A tryptophan sandwiched between two cysteines, in a short Cys-Ser-Trp-Cys motif, is the landmark of this binding site. It belongs to the target, a DSBA-like thioredoxin domain-containing protein from Enterobacterales, and the binder is a nanobody.

Target sequence: MITPGADTKGALPEREKNSLVTVHYVGDPMCSWCWGIANSVRSLAQLCQQRGFQFVLTNGGLRAGGGDKWNAAFRNFLRHEWQQINLVTGQPFSYSLLELEFFNYDTEPACRAVVSASLIRPESKLHFFHETQKKFYTESADPKLPGFYQSICEESGIDFADFKKVFESRAALLETYNEFRQAREYGVNAFPSILVEKSGVMQKVITGYSSEEEILRRVLESEARIK

Starting nanobody: EVQLVESGGGLVQPGGSLRLSCAASGYSFEFLDMGWYRQAPGKGREFVAAIDSRGITDYADSVKGRFTISRDNSKNTVYLQMNSLRAEDTAVYYCAAWYAISGSAPYWGQGTQVTVSS

Folding the sequences together gives this model.
């Protein structure tokens, strides 16, 4: 069960020497509000590069295995949520997925695809995550199918045949569940979440939607507060 | 959006009981997860209990065995039965609700005061 609103305190004593600053983004490619902040996350990654911070993306596994009934109530709920996200953020949505009679909203394969891309080419992880979100939400394509990723691989400089082998491997599955466990070890129980780690101290600064301006401000304020 | 109204707080002696209610209004209660948090004077907000849209519950260690969370979907209401109350349970109790599947930010109620004193 996912429980929002509890702050995760950094428990470790502050170290006296210089420390690497790490900004953690925990999300899921099929989390609708993660799509809502997708451009802000790219801006955050750019800020991290400019400031010399590490940026780490961790897949949280919003609905690993799926299991929600694909009935009219659930489809109407998603339609309402996607319309609200579009209104608030301007992010585009295709609604044609919601016309299907059957769809298992299983988020594990999309998470595993991002992990697979990262295993092949670590620097592509955020881009691959973003393009997976974009294709899912704007083209209503099925991210459980390996063919979904062919165009994203080509765009990312990843050989699709190599990607497909990794995507279908047990190693990628195990690493994907390792990321889900790591998200919980960070104390993340709601997506999207953003945390700042410095000197062994980790602080959650964002849970759920925030504007780009607020995300960047809170990250910088948190970094400055941790000595 | 979702609006939450807590009720049932009050003054009670140690060892006593109270039942808090949180009525939700707005969109689609059946997909909401709901929970209770509390904030004592001078402290941060802490998790108390949660119940997801499927009825699965979770509790903070400090309240296990004494508190029970439940929901009545026909009334769009979540309850917190608080038994064996202690002075350290004194706090403002806040209802929270969120749509976990979409990744929404939590919605919060205004809070209800629970005071446990002799």

Every structure here is computed rather than measured, as is every gain, loss and tie. Residues are numbered sequentially along each chain, not by an antibody scheme. Each round mutates the incumbent, the best design so far, and is judged against it.

## Round 1: Y27F

Problem: What happens when Y27F removes a hydroxyl from the binder's CDR1 loop?

Solution: The variant scores about level with the start, which stays the incumbent. The ring still rests against target F77 and H80, but the hydrogen bond to the backbone of target N76 is gone. That bond appears to be worth little.

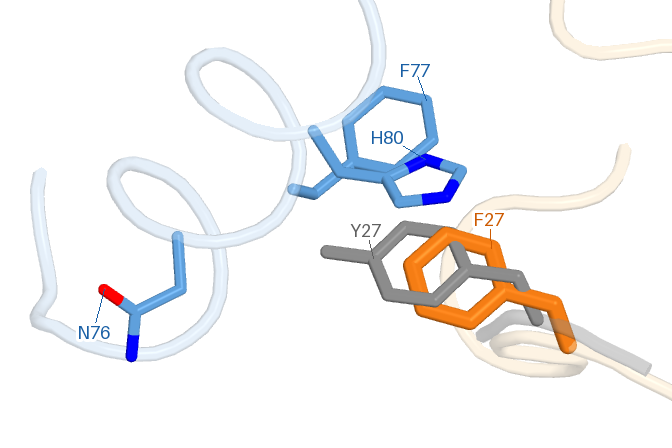
Y27F, with the old side chain in gray, the new one in orange, and target N76, F77 and H80 in blue. Dashes in these pictures mark polar contacts in a single prediction; some don't hold up in repeat predictions, and the text doesn't count them.

## Round 2: A105H

Problem: How does CDR3 respond when A105H replaces a methyl with a ring?

Solution: The score hardly moves, so alanine stays. It only grazes target T207, G208 and Y209, and histidine likewise skims the first two. The extra atoms seem to find no useful partner.

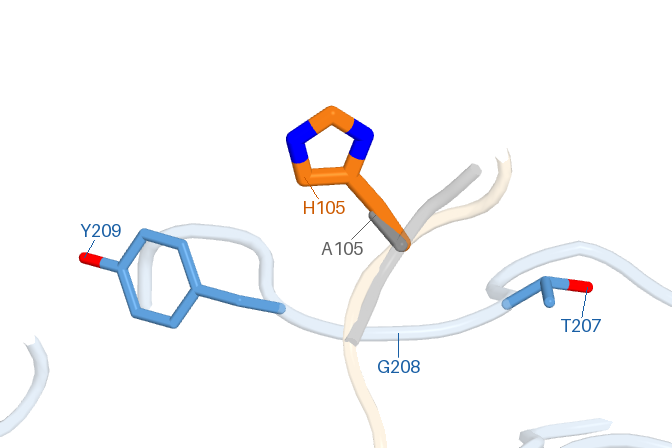
A105H beside target T207, G208 and Y209.

## Round 3: G103L

Problem: What comes of adding a hydrophobic side chain to the middle of CDR3 with G103L?

Solution: It scores far below the incumbent and is dropped. The glycine lies close to target C31, W33, F191, P192 and G208, while the leucine variant cannot be placed reliably on the target. The loop probably needs glycine's small size or backbone freedom here.

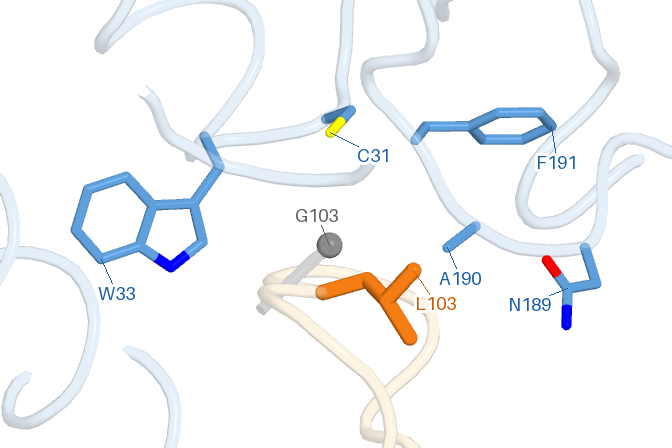
G103L with target C31, W33, N189, A190 and F191.

## Round 4: Y27A and F31W

Problem: What if CDR1 loses one ring through Y27A and enlarges another through F31W?

Solution: The pair is predicted to destabilize the complex, and neither is kept. Binder A27 gives up the contacts with target N76, F77 and H80. Binder W31 covers target A73, F74 and F77, as phenylalanine does. Elsewhere, polar bonds form to target R63 and D68, but binder I101 leaves F77. This round cannot divide the blame between the mutations.

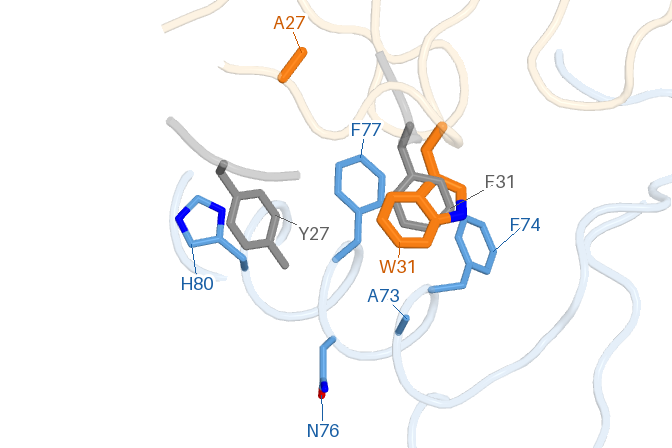
Y27A and F31W near target A73, F74, N76, F77 and H80.

## Round 5: A105G

Problem: What is the effect of removing a CDR3 side chain with A105G?

Solution: This design scores above the incumbent and replaces it. Glycine still only brushes target T207 and G208, but its neighbor S104 gains hydrogen bonds to target W33 and E81. Added flexibility may let the loop settle. Binder I101 also meets target Y105, though that contact appears in the ties of rounds 1 and 2 as well.

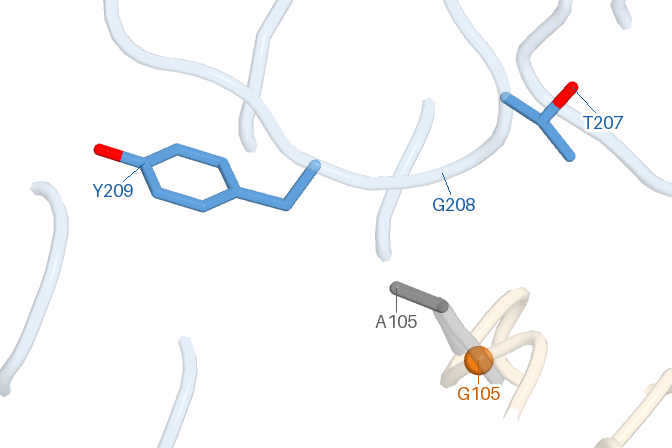
A105G alongside target T207, G208 and Y209.

## Round 6: S104R

Problem: How does a positive charge in CDR3, from S104R, change things?

Solution: The result is roughly a tie, and the incumbent stands. Serine's hydrogen bonds to target W33 and E81 give way to an arginine that lies along E81 and forms a salt bridge with it. This looks like an even trade.

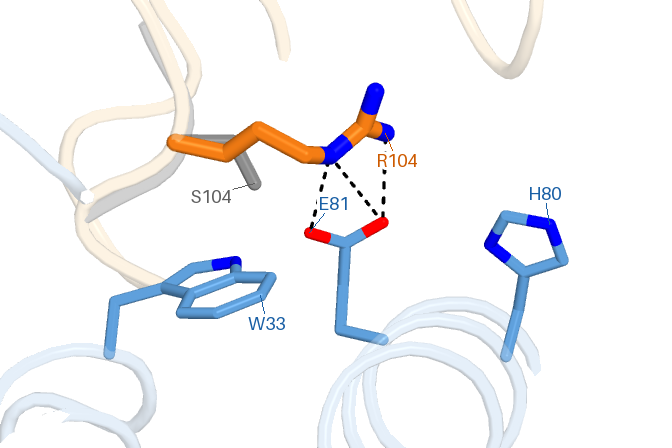
S104R with target W33, H80 and E81.

## Round 7: D33N and S104N

Problem: What do two asparagines do, D33N in CDR1 and S104N in CDR3?

Solution: They are predicted to destabilize the complex severely and are discarded. In the incumbent, binder D33 sits near target R63, and binder S104 bonds to target W33 and E81. The variant has no dependable binding geometry. Losing the negative charge near R63 or disturbing the serine's bonds could each be responsible.

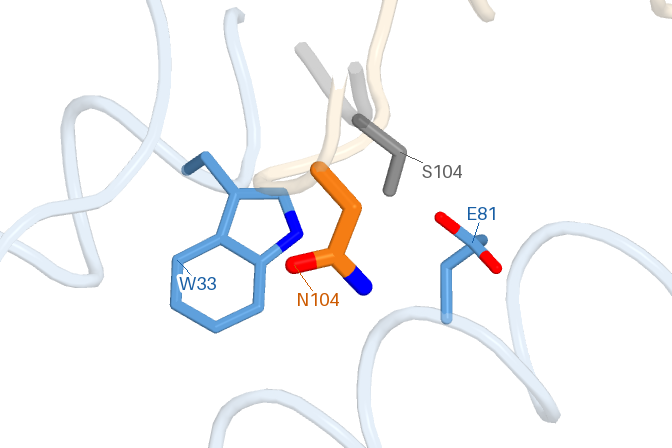
S104N, laid onto the earlier design's pose, with target W33 and E81.

## Round 8: W98Y and S104R

Problem: How does S104R fare when paired with W98Y at the base of CDR3?

Solution: Together they score above the incumbent, and both carry forward. Binder W98, by now only glancing off target N189 and A190, becomes a tyrosine that presses on A190 and hydrogen-bonds to the backbone of target F191. Binder R104 again trades serine's bonds for a salt bridge to target E81.

Binder D33 also gains a salt bridge to target R63, and binder I101 a backbone bond to target S32. Since S104R alone is neutral, W98Y appears to make the difference, possibly in cooperation with it.

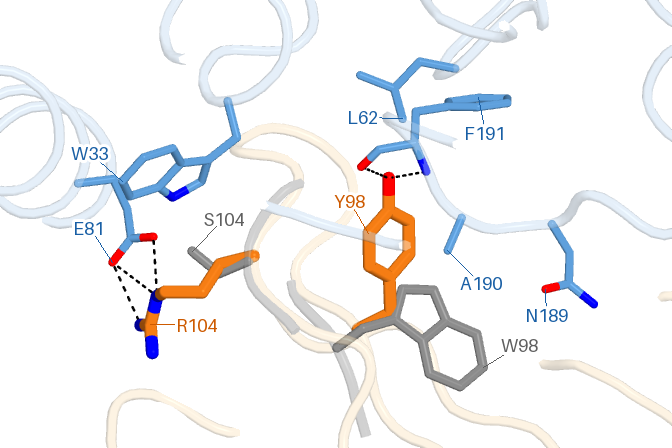
W98Y and S104R among target W33, E81, N189, A190 and F191.

## Round 9: Y98W and R104F

Problem: What follows if Y98W restores the tryptophan while R104F adds another ring to CDR3?

Solution: The design falls below the incumbent and is set aside. Tryptophan contacts target A190 and bonds to the target backbone at N189 instead of F191. Phenylalanine touches target W33, E81 and I85 but cannot form a salt bridge. The added packing may not repay the lost polar contacts, though neither mutation is tested alone here.

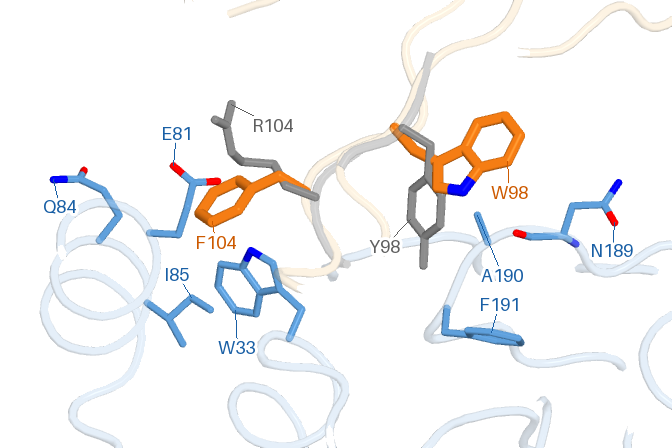
Y98W and R104F with target W33, E81, I85, N189, A190 and F191.

## Round 10: R54G

Problem: What happens when R54G strips an arginine from CDR2?

Solution: The mutation is predicted to destabilize the complex, so arginine remains. Despite its like charge, binder R54 lies against target R63, as well as G67 and D68, and hydrogen-bonds to the backbone of target G66. Glycine keeps none of this. Those contacts apparently outweigh any repulsion.

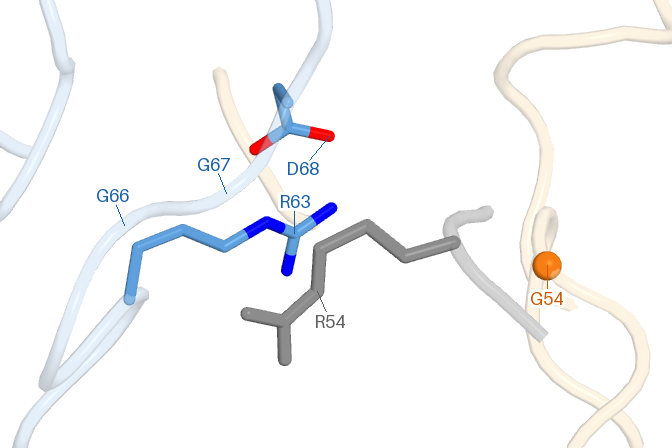
R54G next to target R63, G66, G67 and D68.

## Round 11: F31I and P106H

Problem: How does the design take F31I in CDR1 together with P106H in CDR3?

Solution: It lands far below the incumbent, which is retained. Binder F31 normally covers target A73, F74 and F77, and binder P106 leans on target T207. With both replaced, no trustworthy pose emerges. The cause could be lost aromatic packing, a loop deprived of proline's rigidity, or both.

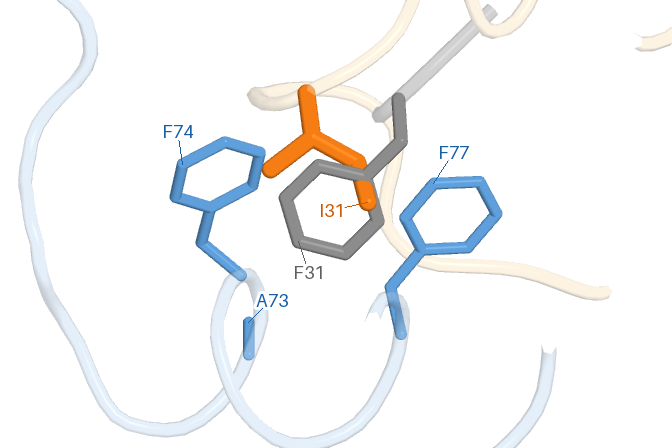
F31I facing target A73, F74 and F77.

## Round 12: D58L

Problem: What does D58L do by turning a CDR2 acid into a hydrophobic residue?

Solution: Predicted stability is essentially unchanged, and so the incumbent stays. Aspartate forms a salt bridge with target R184, whereas leucine makes no lasting contact. The bridge seems dispensable, as ion pairs exposed to water often are.

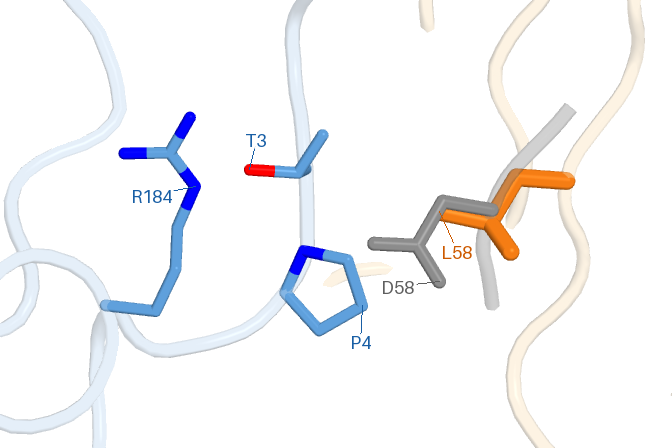
D58L with target T3, P4 and R184.

## Round 13: Y27A

Problem: What does Y27A do in CDR1 on its own?

Solution: It is predicted to stabilize the complex, giving a new incumbent. Tyrosine's packing against target F77 and H80 disappears, and neighboring binder S28 takes up contact with F77. Target S32 gains a hydrogen bond from the backbone of binder I101 while losing one with binder S102.

Removing the ring may let the loops reseat, though the contacts do not fully explain the gain. This also casts suspicion on F31W in round 4, but the background there is different.

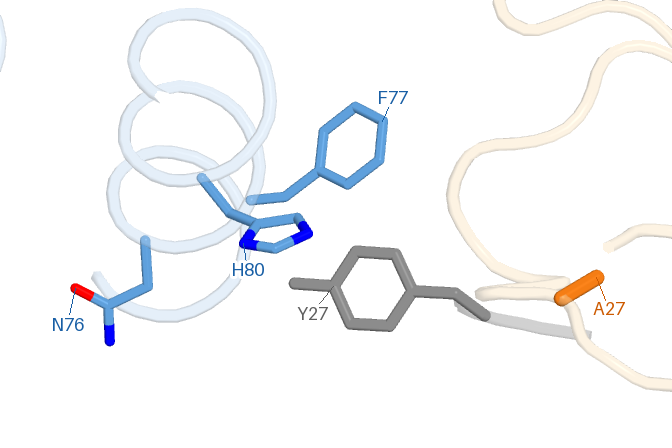
Y27A beside target N76, F77 and H80.

## Round 14: Y98P

Problem: What results when Y98P puts a proline at the base of CDR3?

Solution: The score drops far below the incumbent's, and tyrosine is kept. No convincing complex is modelled. Proline cannot reproduce tyrosine's reach to target A190 and the F191 backbone, and its constrained backbone may also distort the loop.

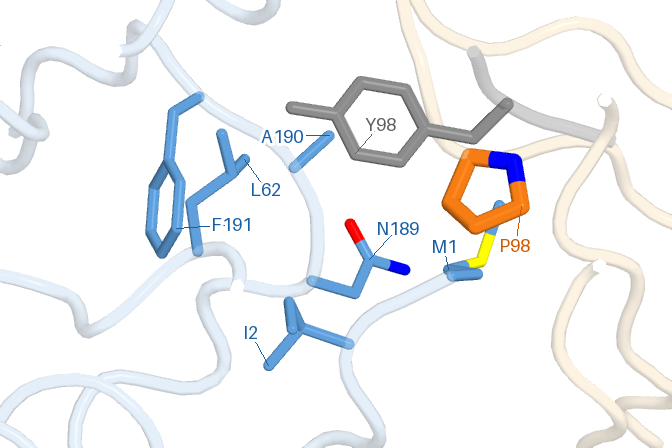
Y98P, laid onto the earlier design's pose, with target L62, N189, A190 and F191.

## Round 15: D52N and D58V

Problem: What if CDR2 sheds two negative charges through D52N and D58V?

Solution: The double mutant scores below the incumbent and is not adopted. Binder position 52 only skirts target R63 either way, and valine loses the salt bridge to target R184. Binder R54 also slips off R63. Since D58L loses the same bridge harmlessly, D52N or valine's branched shape is the likelier cause.

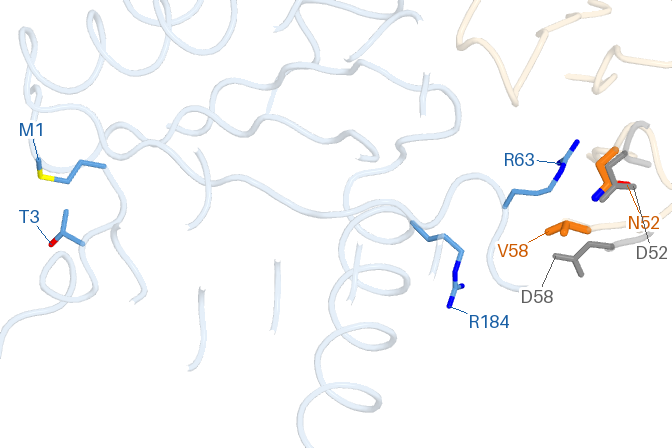
D52N and D58V with target M1, T3, R63 and R184.

## Round 16: G105Y

Problem: How does G105Y, a large aromatic in place of a CDR3 glycine, play out?

Solution: It is predicted to destabilize the complex sharply, so glycine stays. Tyrosine makes firmer contact with target T207, but binder R104 loses its salt bridge to target E81, and binder I101 a hydrogen bond to target S32. Histidine ties with alanine here, so size alone is an incomplete explanation. The loop's present fit may depend on glycine's flexibility.

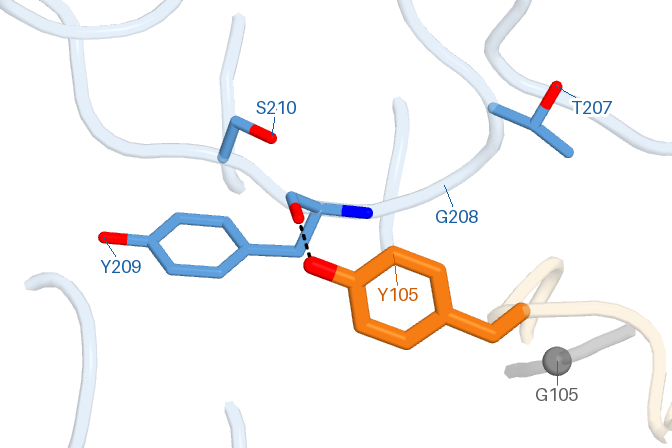
G105Y against target T207, G208, Y209 and S210.

## Round 17: Y99I and S102V

Problem: What do two branched hydrophobic residues, Y99I and S102V, do in CDR3?

Solution: The variant scores far below the incumbent, and both are rejected. Isoleucine still touches target F77. Valine keeps the backbone bond to target W33 but has no hydroxyl for target E81, and binder I101 loses its bonds to target S32. A disrupted polar network is a plausible cause, though either mutation could contribute.

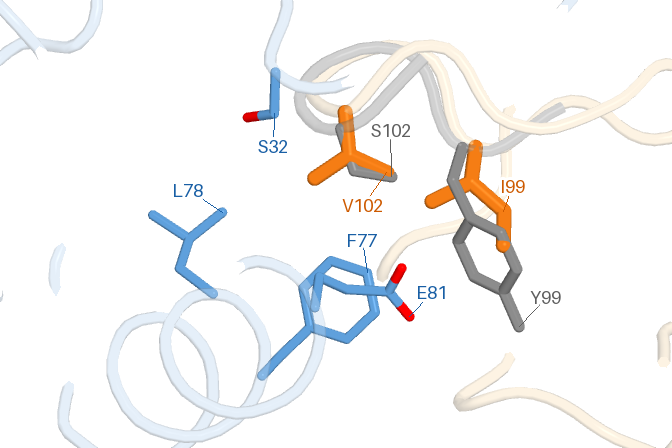
Y99I and S102V near target S32, F77, L78 and E81.

## What this target wants

The best design is the round 13 incumbent, which carries Y27A, W98Y, S104R and A105G and scores far above the start.

Final nanobody: EVQLVESGGGLVQPGGSLRLSCAASGASFEFLDMGWYRQAPGKGREFVAAIDSRGITDYADSVKGRFTISRDNSKNTVYLQMNSLRAEDTAVYYCAAYYAISGRGPYWGQGTQVTVSS

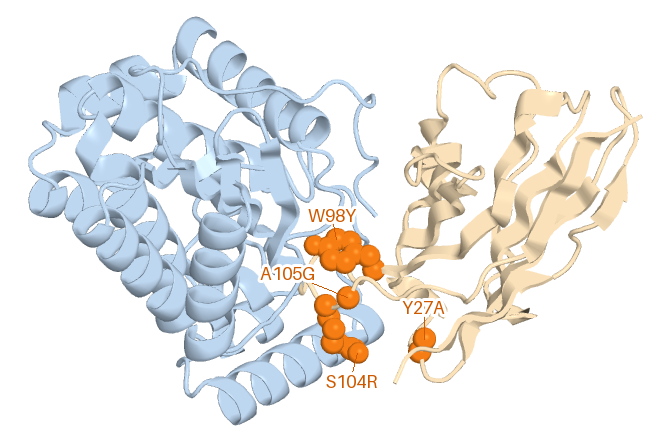
The final complex, with the target in pale blue, the binder in pale orange, and side chains that differ from the start as orange spheres.

The predictions favor a CDR3 that lays its backbone against the target's cysteine motif, with binder I101 and S102 bonding to target S32 and W33. The hydrophobic side chain of I101 nestles among target F74, L78 and Y105. Target E81 is best met by polar partners: a hydroxyl at binder 102 and arginine or serine at 104. Tyrosine is the favored residue at binder 98, where it reaches the backbone of target F191, and glycine is favored at binder 103 and 105.

Around this core, the best model keeps the binder's aromatic F31 and Y99 against target F77, and P106 against target T207. Binder D33 supplies a negative charge for target R63, and the long side chain of binder R54 spans the adjoining target loop. Of these, only R54 is tested alone. Binder 27 does best small in the final background, while the salt bridge from binder 58 looks optional.

The predictions argue against bulky replacements for the CDR3 glycines, proline at 98, stripping the side chain from 54, and combinations that exchange the polar partners of target E81 for hydrophobic ones.